Changing an antibody Fv against a Microbacteriaceae nucleotidyltransferase

The target was a nucleotidyltransferase from Microbacteriaceae, possibly a single domain of the protein.

Target sequence: MSISYTAEAVTLWVDDDVPSRMVWNGRRWRVSDMPTPLEDLAWSRVTHPPMIRGWRFQATNELGVSFVFDVIWSVSDREWSLVRVYD

The site consisted mostly of strands and loops, with an acidic stretch at Asp15, Asp16 and Asp17, a basic patch around Arg28 and Arg30, and nonpolar surfaces including Val14, Met34 and Trp80.

Starting Fv: VH: QVHLVQSGSELKKPGASVKVSCKASGYDFTLYSMKWVRQAPGQGLEWMGWIDDWFGRPAYAQGFTGRFVFSLDTSVDTAFLEISSLKTEDTGIYYCATTEPYKETSPDAKRIPKHVWGRGTLVTVSS VL: QSVLTQPPSASGTPGQSVNISCSGSSSNIGKFFVYWYQQLPGTAPKLLIYRDDKRPSGVPDRFSGSKSDTSASLAISGLRSEDEADYYCATRDISLKGKLFGGGTKLTVL

The predicted pose of the binder on its target:
Amino acid sequence: MSISYTAEAVTLWVDDDVPSRMVWNGRRWRVSDMPTPLEDLAWSRVTHPPMIRGWRFQATNELGVSFVFDVIWSVSDREWSLVRVYD
Amino acid sequence: QVHLVQSGSELKKPGASVKVSCKASGYDFTLYSMKWVRQAPGQGLEWMGWIDDWFGRPAYAQGFTGRFVFSLDTSVDTAFLEISSLKTEDTGIYYCATTEPYKETSPDAKRIPKHVWGRGTLVTVSS
Amino acid sequence: QSVLTQPPSASGTPGQSVNISCSGSSSNIGKFFVYWYQQLPGTAPKLLIYRDDKRPSGVPDRFSGSKSDTSASLAISGLRSEDEADYYCATRDISLKGKLFGGGTKLTVL
């Protein structure tokens, strides 16, 4: 498994409060696992959890290629940023 | 406004097949996903999986990876559930449901999710 | 083991309050938002609560949700006869590829 680091902007769609779709590198990616919040502890301890600002998920493109992606909300750029790709 | 119209009740014998339709209006199939939920008589709700038009590939919950096939016909905005080799335990109400995926422009943005359900299709399998 | 446990039934009289519990684990309620659905007799489920404690448009504020660690609760105050329905909690689970529903609670208003 190799890890690539990037800071590329992505378009992220959310369905029922978890990522469901992403557009990256000119391709459509469908989330194909259960996304995991990158800051797990915040979710288990609060009655009003903070909004999730980072996700790890597997997604699959039309060609059947799958990677695991880490995406975070960039406060400074006001956009979702793909920060790591695991193939 | 999103509206889902499901096909009528079906009475089948074991071993037959059934195809339930779910016609959608008021939404763009390229953005929405169609979800399927089963409810056996007198029982609770059971998640079956979903399909969307990004690749037309269904995702099935555990236990629904065999005789159950989801498909779409985007030319008529209709989703289908096909169940082959019907068994009596397949008897139940089958709901289609959709939620509106939204483009996340900020994790702090307030959005009220739209959850829309069809009225259900009763499938009865008896000999 | 991915199970959301609800009491099979609950009851109250008009004007009373009732709570319906939903017990899960760190793999589901402890990581993801909880949803509640109301299913009136003979009808499809309807979203009642999302993101643990938020109400969609058109849901009266006498319905409220809460979550603590791995458990969630639906509270209904000022019970009315039209609240007689089945209530389901739902959430996502790390090990599942979709939603996990509780077994449902039949609420009777006497």

Binder residues are marked heavy or light and numbered sequentially along each chain; unmarked residues are the target's. All structures were predicted, and every outcome reflects a computed assessment of the interface rather than a measurement.

Step 1 changed heavy Phe55→Leu in CDR-H2 and light Phe32→Tyr in CDR-L1, for a large predicted gain. The leucine covered much the same patch around Arg28, Arg30 and Glu62. Light Phe32 had rested against Val18 and Met34; tyrosine lay against Met34 and Pro37 and hydrogen-bonded to the Pro35 backbone, a plausible benefit of its hydroxyl. This became the running best.

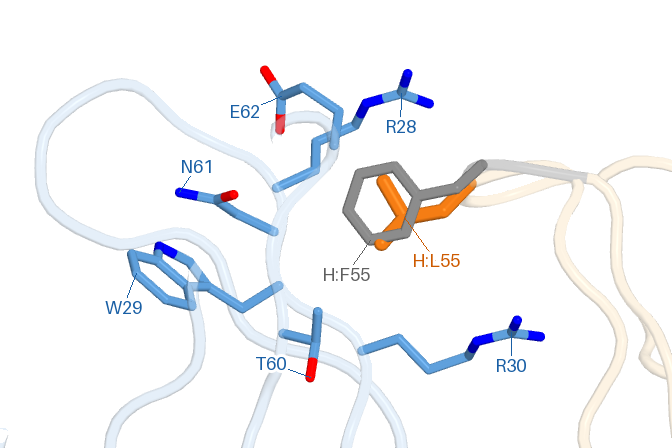
Heavy Phe55→Leu near Arg28, Arg30 and Glu62, with the old side chain gray, the new one orange and target residues blue. Here and below, any dashes link polar atoms that lie close in one sampled model; the discussion ignores those that don't recur across predictions.

Step 2 tried heavy Asp53→Phe in CDR-H2 with light Tyr32→Asp, and the modelled interface deteriorated sharply. Heavy Asp53 had only grazed Arg28, and phenylalanine found no steady partner. Light Asp32 lost the tyrosine's packing and hydrogen bond, suggesting that a short, charged side chain suited the Met34 and Pro37 surface poorly. Neither change was kept.

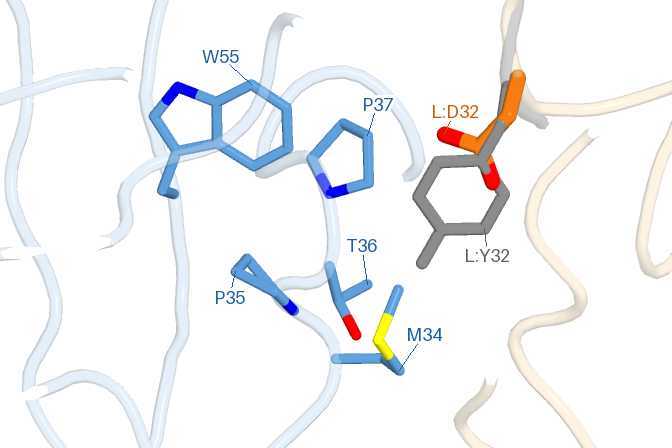
Light Tyr32→Asp near Met34, Pro35 and Pro37.

Step 3, heavy Trp54→Ile in CDR-H2 with light Lys31→His in CDR-L1, gave a large predicted loss and was discarded. The tryptophan had spread across Trp13, Arg21, Val23, Arg28 and Arg30 and hydrogen-bonded to the Trp29 backbone; isoleucine reached only Arg30. Histidine stayed against Pro37 but lacked the lysine's salt bridge to Asp40. Either loss could have mattered.

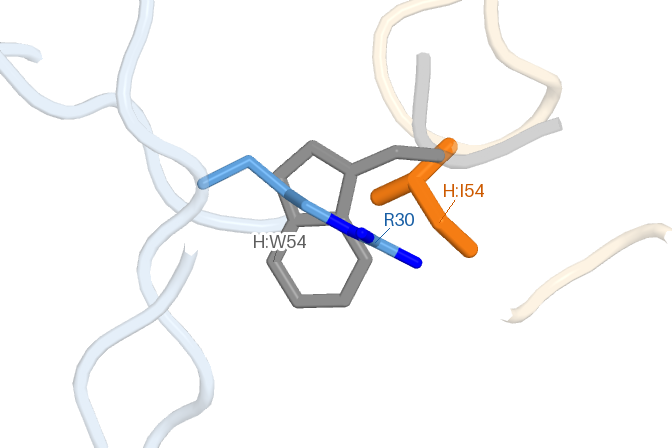
Heavy Trp54→Ile beside Arg30, with the old binder superimposed on the new pose.

Step 4 combined heavy Leu31→Asp in CDR-H1, light Phe33→Ser in CDR-L1 and light Lys97→Asp in CDR-L3, and outperformed the running best in silico. Serine kept the ring's contact with Asp17 and added a hydrogen bond, as a hydroxyl can with a carboxylate. Heavy position 31 lost its backbone hydrogen bond to Arg21, and light 97 remained peripheral. None could be credited alone, and all were carried forward.

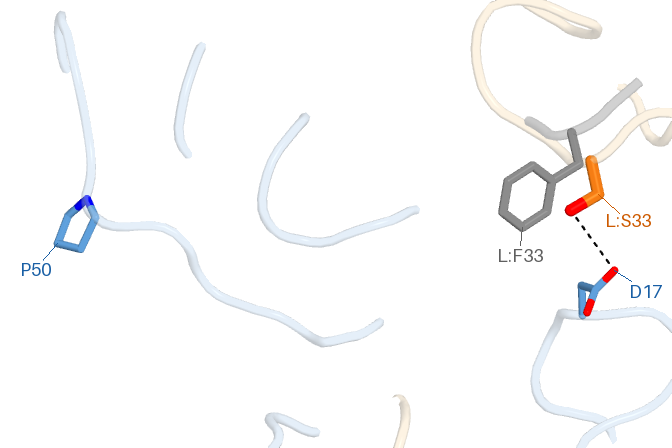
Light Phe33→Ser near Asp17 and Pro50.

Step 5 changed heavy Glu104→Leu in CDR-H3 and light Asp97→Ser, and predicted binding was stronger. Leucine retained the glutamate's backbone hydrogen bonds to Leu12 and Trp80 and its contact with Val14, while also packing against Trp80. That greasy surface probably preferred an uncharged neighbour. Light 97 still only brushed Met34. This design became the running best.

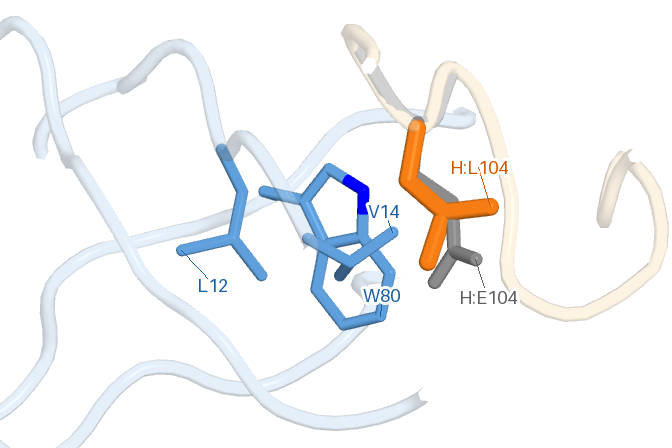
Heavy Glu104→Leu among Leu12, Val14 and Trp80.

Step 6, heavy Tyr102→Leu in CDR-H3 with light Tyr35→His in CDR-L1, was predicted to be deleterious. Leucine preserved the main-chain hydrogen bond with Val14 but no longer packed against it. Histidine touched Asp17 yet lost the tyrosine's hydrogen bonds to Asp17 and the Asp16 backbone, perhaps for lack of reach. Both tyrosines stayed.

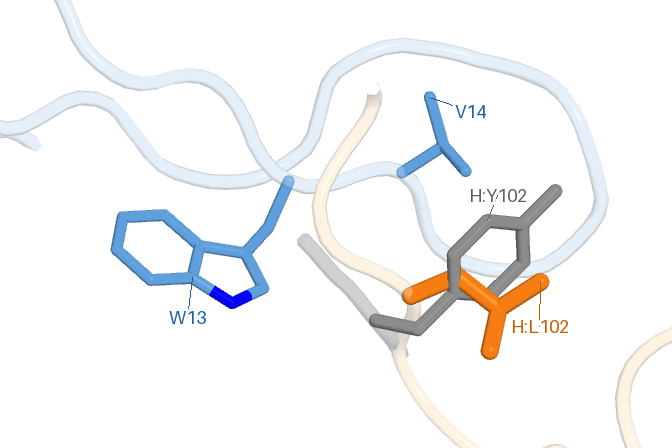
Heavy Tyr102→Leu beside Trp13 and Val14.

Step 7 made the CDR-H3 changes heavy Lys103→Pro and heavy Leu104→Ala, and underperformed in silico. Proline kept the lysine's contact with Trp13 but not Thr11. Alanine held the backbone hydrogen bonds and touched Leu12, but seemed too small to cover Val14 and Trp80. The running best stood.

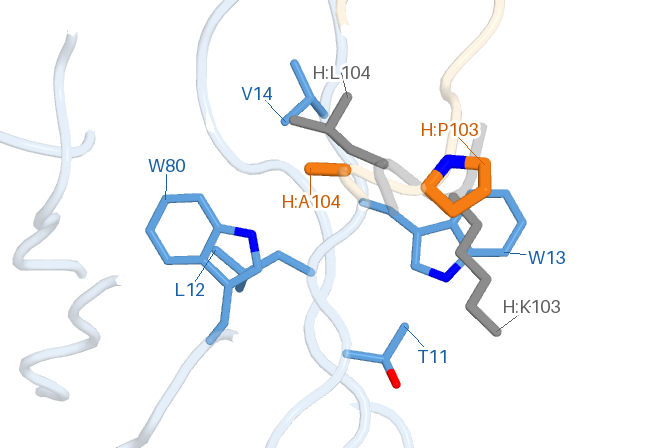
Heavy Lys103→Pro and Leu104→Ala near Thr11, Trp13, Val14 and Trp80.

Step 8 paired heavy Asp108→Glu in CDR-H3 with light Leu96→Gly in CDR-L3, was predicted to be neutral, and was not adopted. The longer acid lost the salt bridge to Arg53 and merely skimmed Met51, suggesting that this bridge contributed little. Light 96 hardly met Met34 in either form.

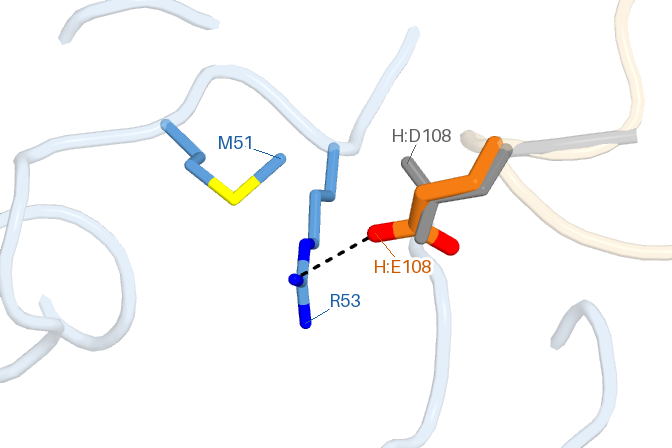
Heavy Asp108→Glu near Met51 and Arg53.

Step 9 tried heavy Leu55→Phe with light Ile94→Thr and light Gly98→Gln in CDR-L3, giving no clear predicted gain or loss. Leucine had by then packed only against Glu62; phenylalanine added Arg28, Arg30 and Asn61, while both light positions stayed marginal. This near tie hinted that light Tyr32 had supplied most of the gain in step 1. Nothing was carried forward.

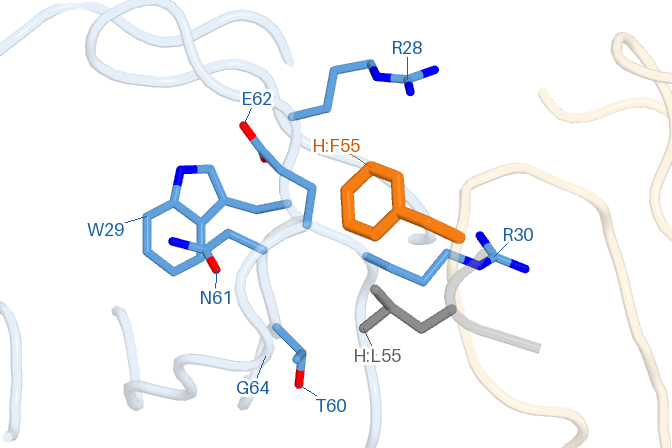
Heavy Leu55→Phe near Arg28, Arg30, Asn61 and Glu62.

With heavy Leu104→Trp and light Tyr32→Asn in step 10, predicted binding was weaker. Tryptophan extended the leucine's packing to Leu12, Pro19 and Trp55, but asparagine gave up the tyrosine's hold on Val18, Met34, Pro35 and Pro37. That loss may have outweighed the added contact, or the larger ring may itself have fitted poorly. The pair was dropped.

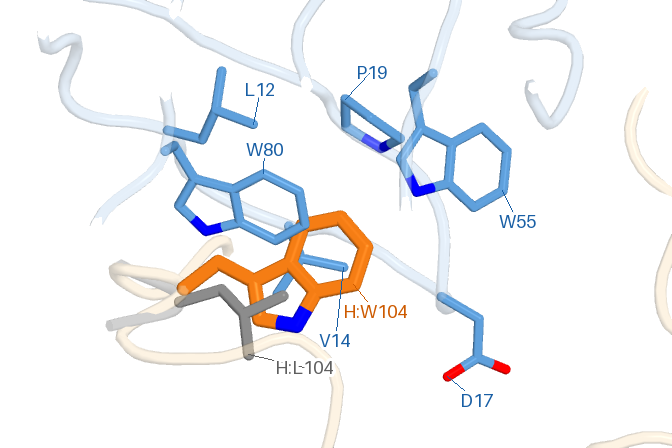
Heavy Leu104→Trp among Leu12, Val14, Pro19, Trp55 and Trp80.

Step 11, heavy Leu104→Phe with heavy Asp108→Ser, brought a predicted loss and was set aside. Phenylalanine kept the leucine's contacts and added Leu12, while serine lost the Arg53 salt bridge. Because that bridge had looked dispensable in step 8, the ring or the missing negative charge may have been responsible; the contacts did not settle it.

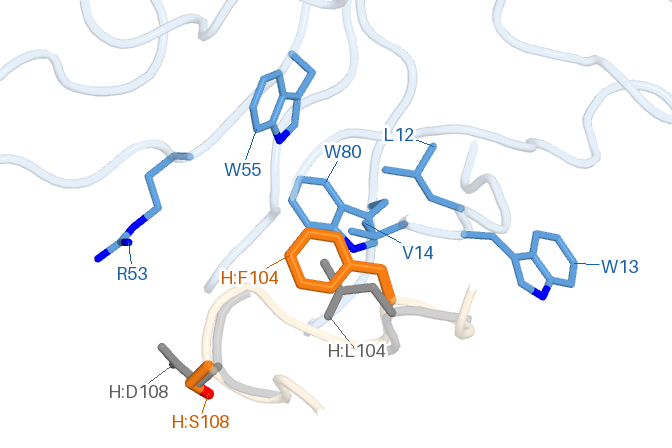
Heavy Leu104→Phe and Asp108→Ser near Leu12, Val14, Arg53 and Trp80.

In step 12, heavy Pro107→Gln and heavy Lys110→Leu in CDR-H3 came with light Tyr35→Leu, and the modelled interface deteriorated. Proline had nestled against Arg53, Trp73 and Trp80; the more flexible glutamine met Met51 and Trp73. Heavy Leu110 packed against Asp17, which lysine had scarcely touched, but light Leu35, lacking a hydroxyl, lost its hold on Asp16 and Asp17. None was retained.

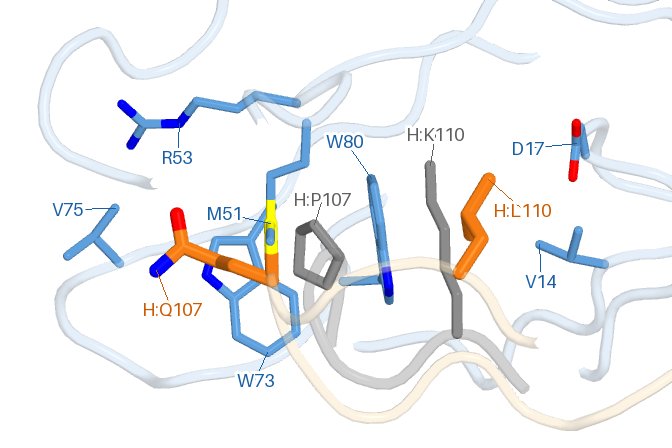
Heavy Pro107→Gln and Lys110→Leu near Asp17, Met51, Trp73 and Trp80.

Step 13 joined heavy Tyr102→Met to light Asp93→Ser in CDR-L3, and predicted binding was much weaker. Like leucine earlier, methionine kept the main-chain bond to Val14 without the packing. Light 93 only grazed Met34 either way, but neighbouring light Arg92 lost its hydrogen bond to the Asp16 backbone, so the aspartate may have organised its loop. The running best was unchanged.

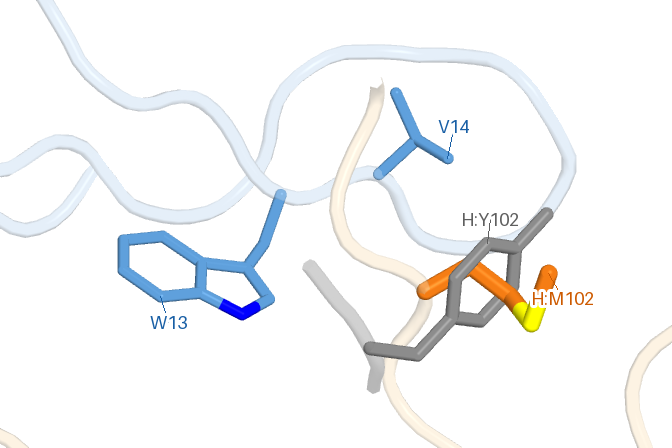
Heavy Tyr102→Met beside Trp13 and Val14.

Step 14 changed heavy Asp31→Ile and heavy Leu55→Glu, and performed about like the running best in silico. Isoleucine restored the backbone hydrogen bond to Arg21. Glutamate traded contact with Glu62 for a salt bridge to Arg30, but heavy Asp52 lost its own, so the arginine apparently just switched partners. The changes were not kept.

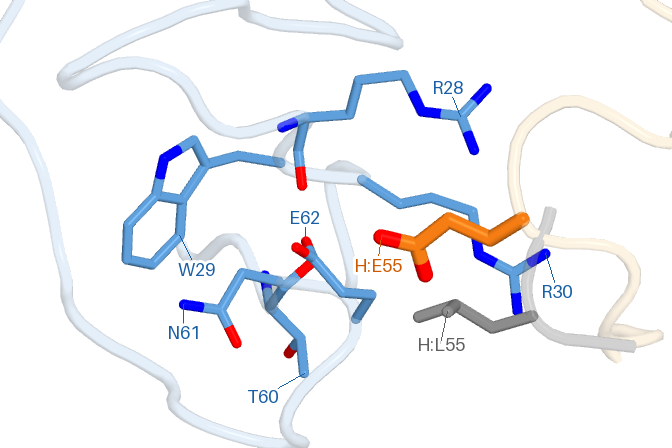
Heavy Leu55→Glu near Arg30 and Glu62, with the old binder superimposed on the new pose.

Step 15, light Asp93→Arg with light Ser97→Gly, underperformed in silico and was discarded. Neither position had much contact with the target before or after, yet light Ser33 and light Tyr35 lost their hydrogen bonds to Asp17. An indirect disturbance of the light-chain loops was a possible cause.

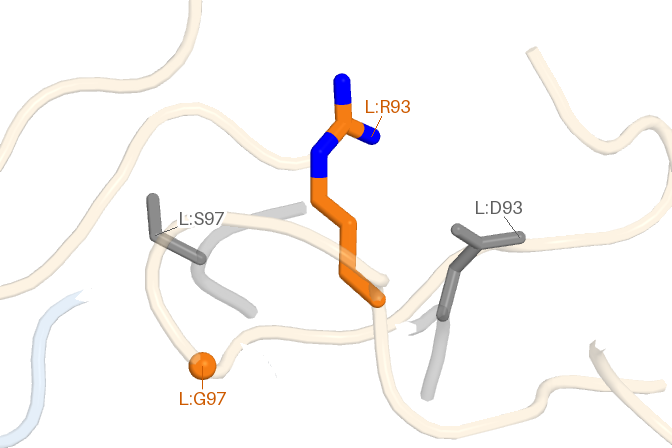
Light Asp93→Arg and Ser97→Gly, with the old binder superimposed on the new pose and no target residue near enough to draw.

Step 16 tried heavy Ser106→Ala in CDR-H3 with light Leu96→Tyr, and was predicted to be neutral. Alanine sat against Trp73 as serine had, so the hydroxyl seemed unnecessary, and light 96 stayed at the fringe of Met34. The running best remained.

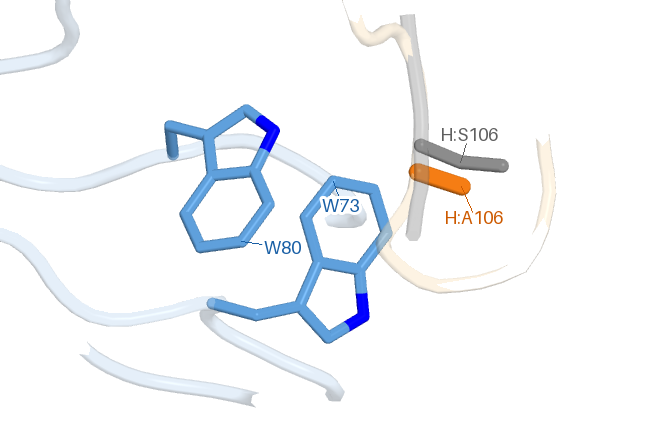
Heavy Ser106→Ala beside Trp73 and Trp80.

The best design overall came from step 5, with a confidently modelled interface and a large predicted gain over the start. It carried heavy Leu31→Asp, Phe55→Leu and Glu104→Leu, and light Phe32→Tyr, Phe33→Ser and Lys97→Ser.

Final Fv: VH: QVHLVQSGSELKKPGASVKVSCKASGYDFTDYSMKWVRQAPGQGLEWMGWIDDWLGRPAYAQGFTGRFVFSLDTSVDTAFLEISSLKTEDTGIYYCATTEPYKLTSPDAKRIPKHVWGRGTLVTVSS VL: QSVLTQPPSASGTPGQSVNISCSGSSSNIGKYSVYWYQQLPGTAPKLLIYRDDKRPSGVPDRFSGSKSDTSASLAISGLRSEDEADYYCATRDISLSGKLFGGGTKLTVL

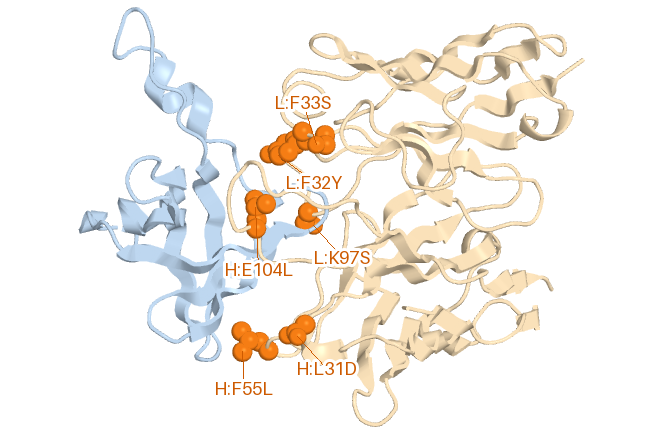
The final complex, with the target pale blue, the binder pale orange and side chains that differ from the start as orange spheres.

Although every change was tested alongside others, the predictions favored a consistent pattern. CDR-H3 paired its backbone with the Leu12 to Val14 strand, faring best with tyrosine at heavy 102, a medium aliphatic side chain at heavy 104, and heavy Lys103 and Pro107 retained. The Met34 to Pro37 surface suited a hydrogen-bonding ring at light 32, and the basic patch suited broad heavy Trp54. The acidic stretch was met by hydroxyls at light 33 and 35 and positive charges from heavy Lys35, light Arg51 and light Lys99, while light Lys31 paired with Asp40.

The predictions disfavored shrinking light Tyr32 or heavy Trp54, replacing heavy Tyr102 or light Tyr35, and altering light Asp93 despite its slight contact. Designs with a charged, tiny or aromatic residue at heavy 104 also trailed those with leucine. Heavy 31, 55 and 106 and light 94, 96 and 98 appeared tolerant, and extra contacts alone did not guarantee stronger predicted binding.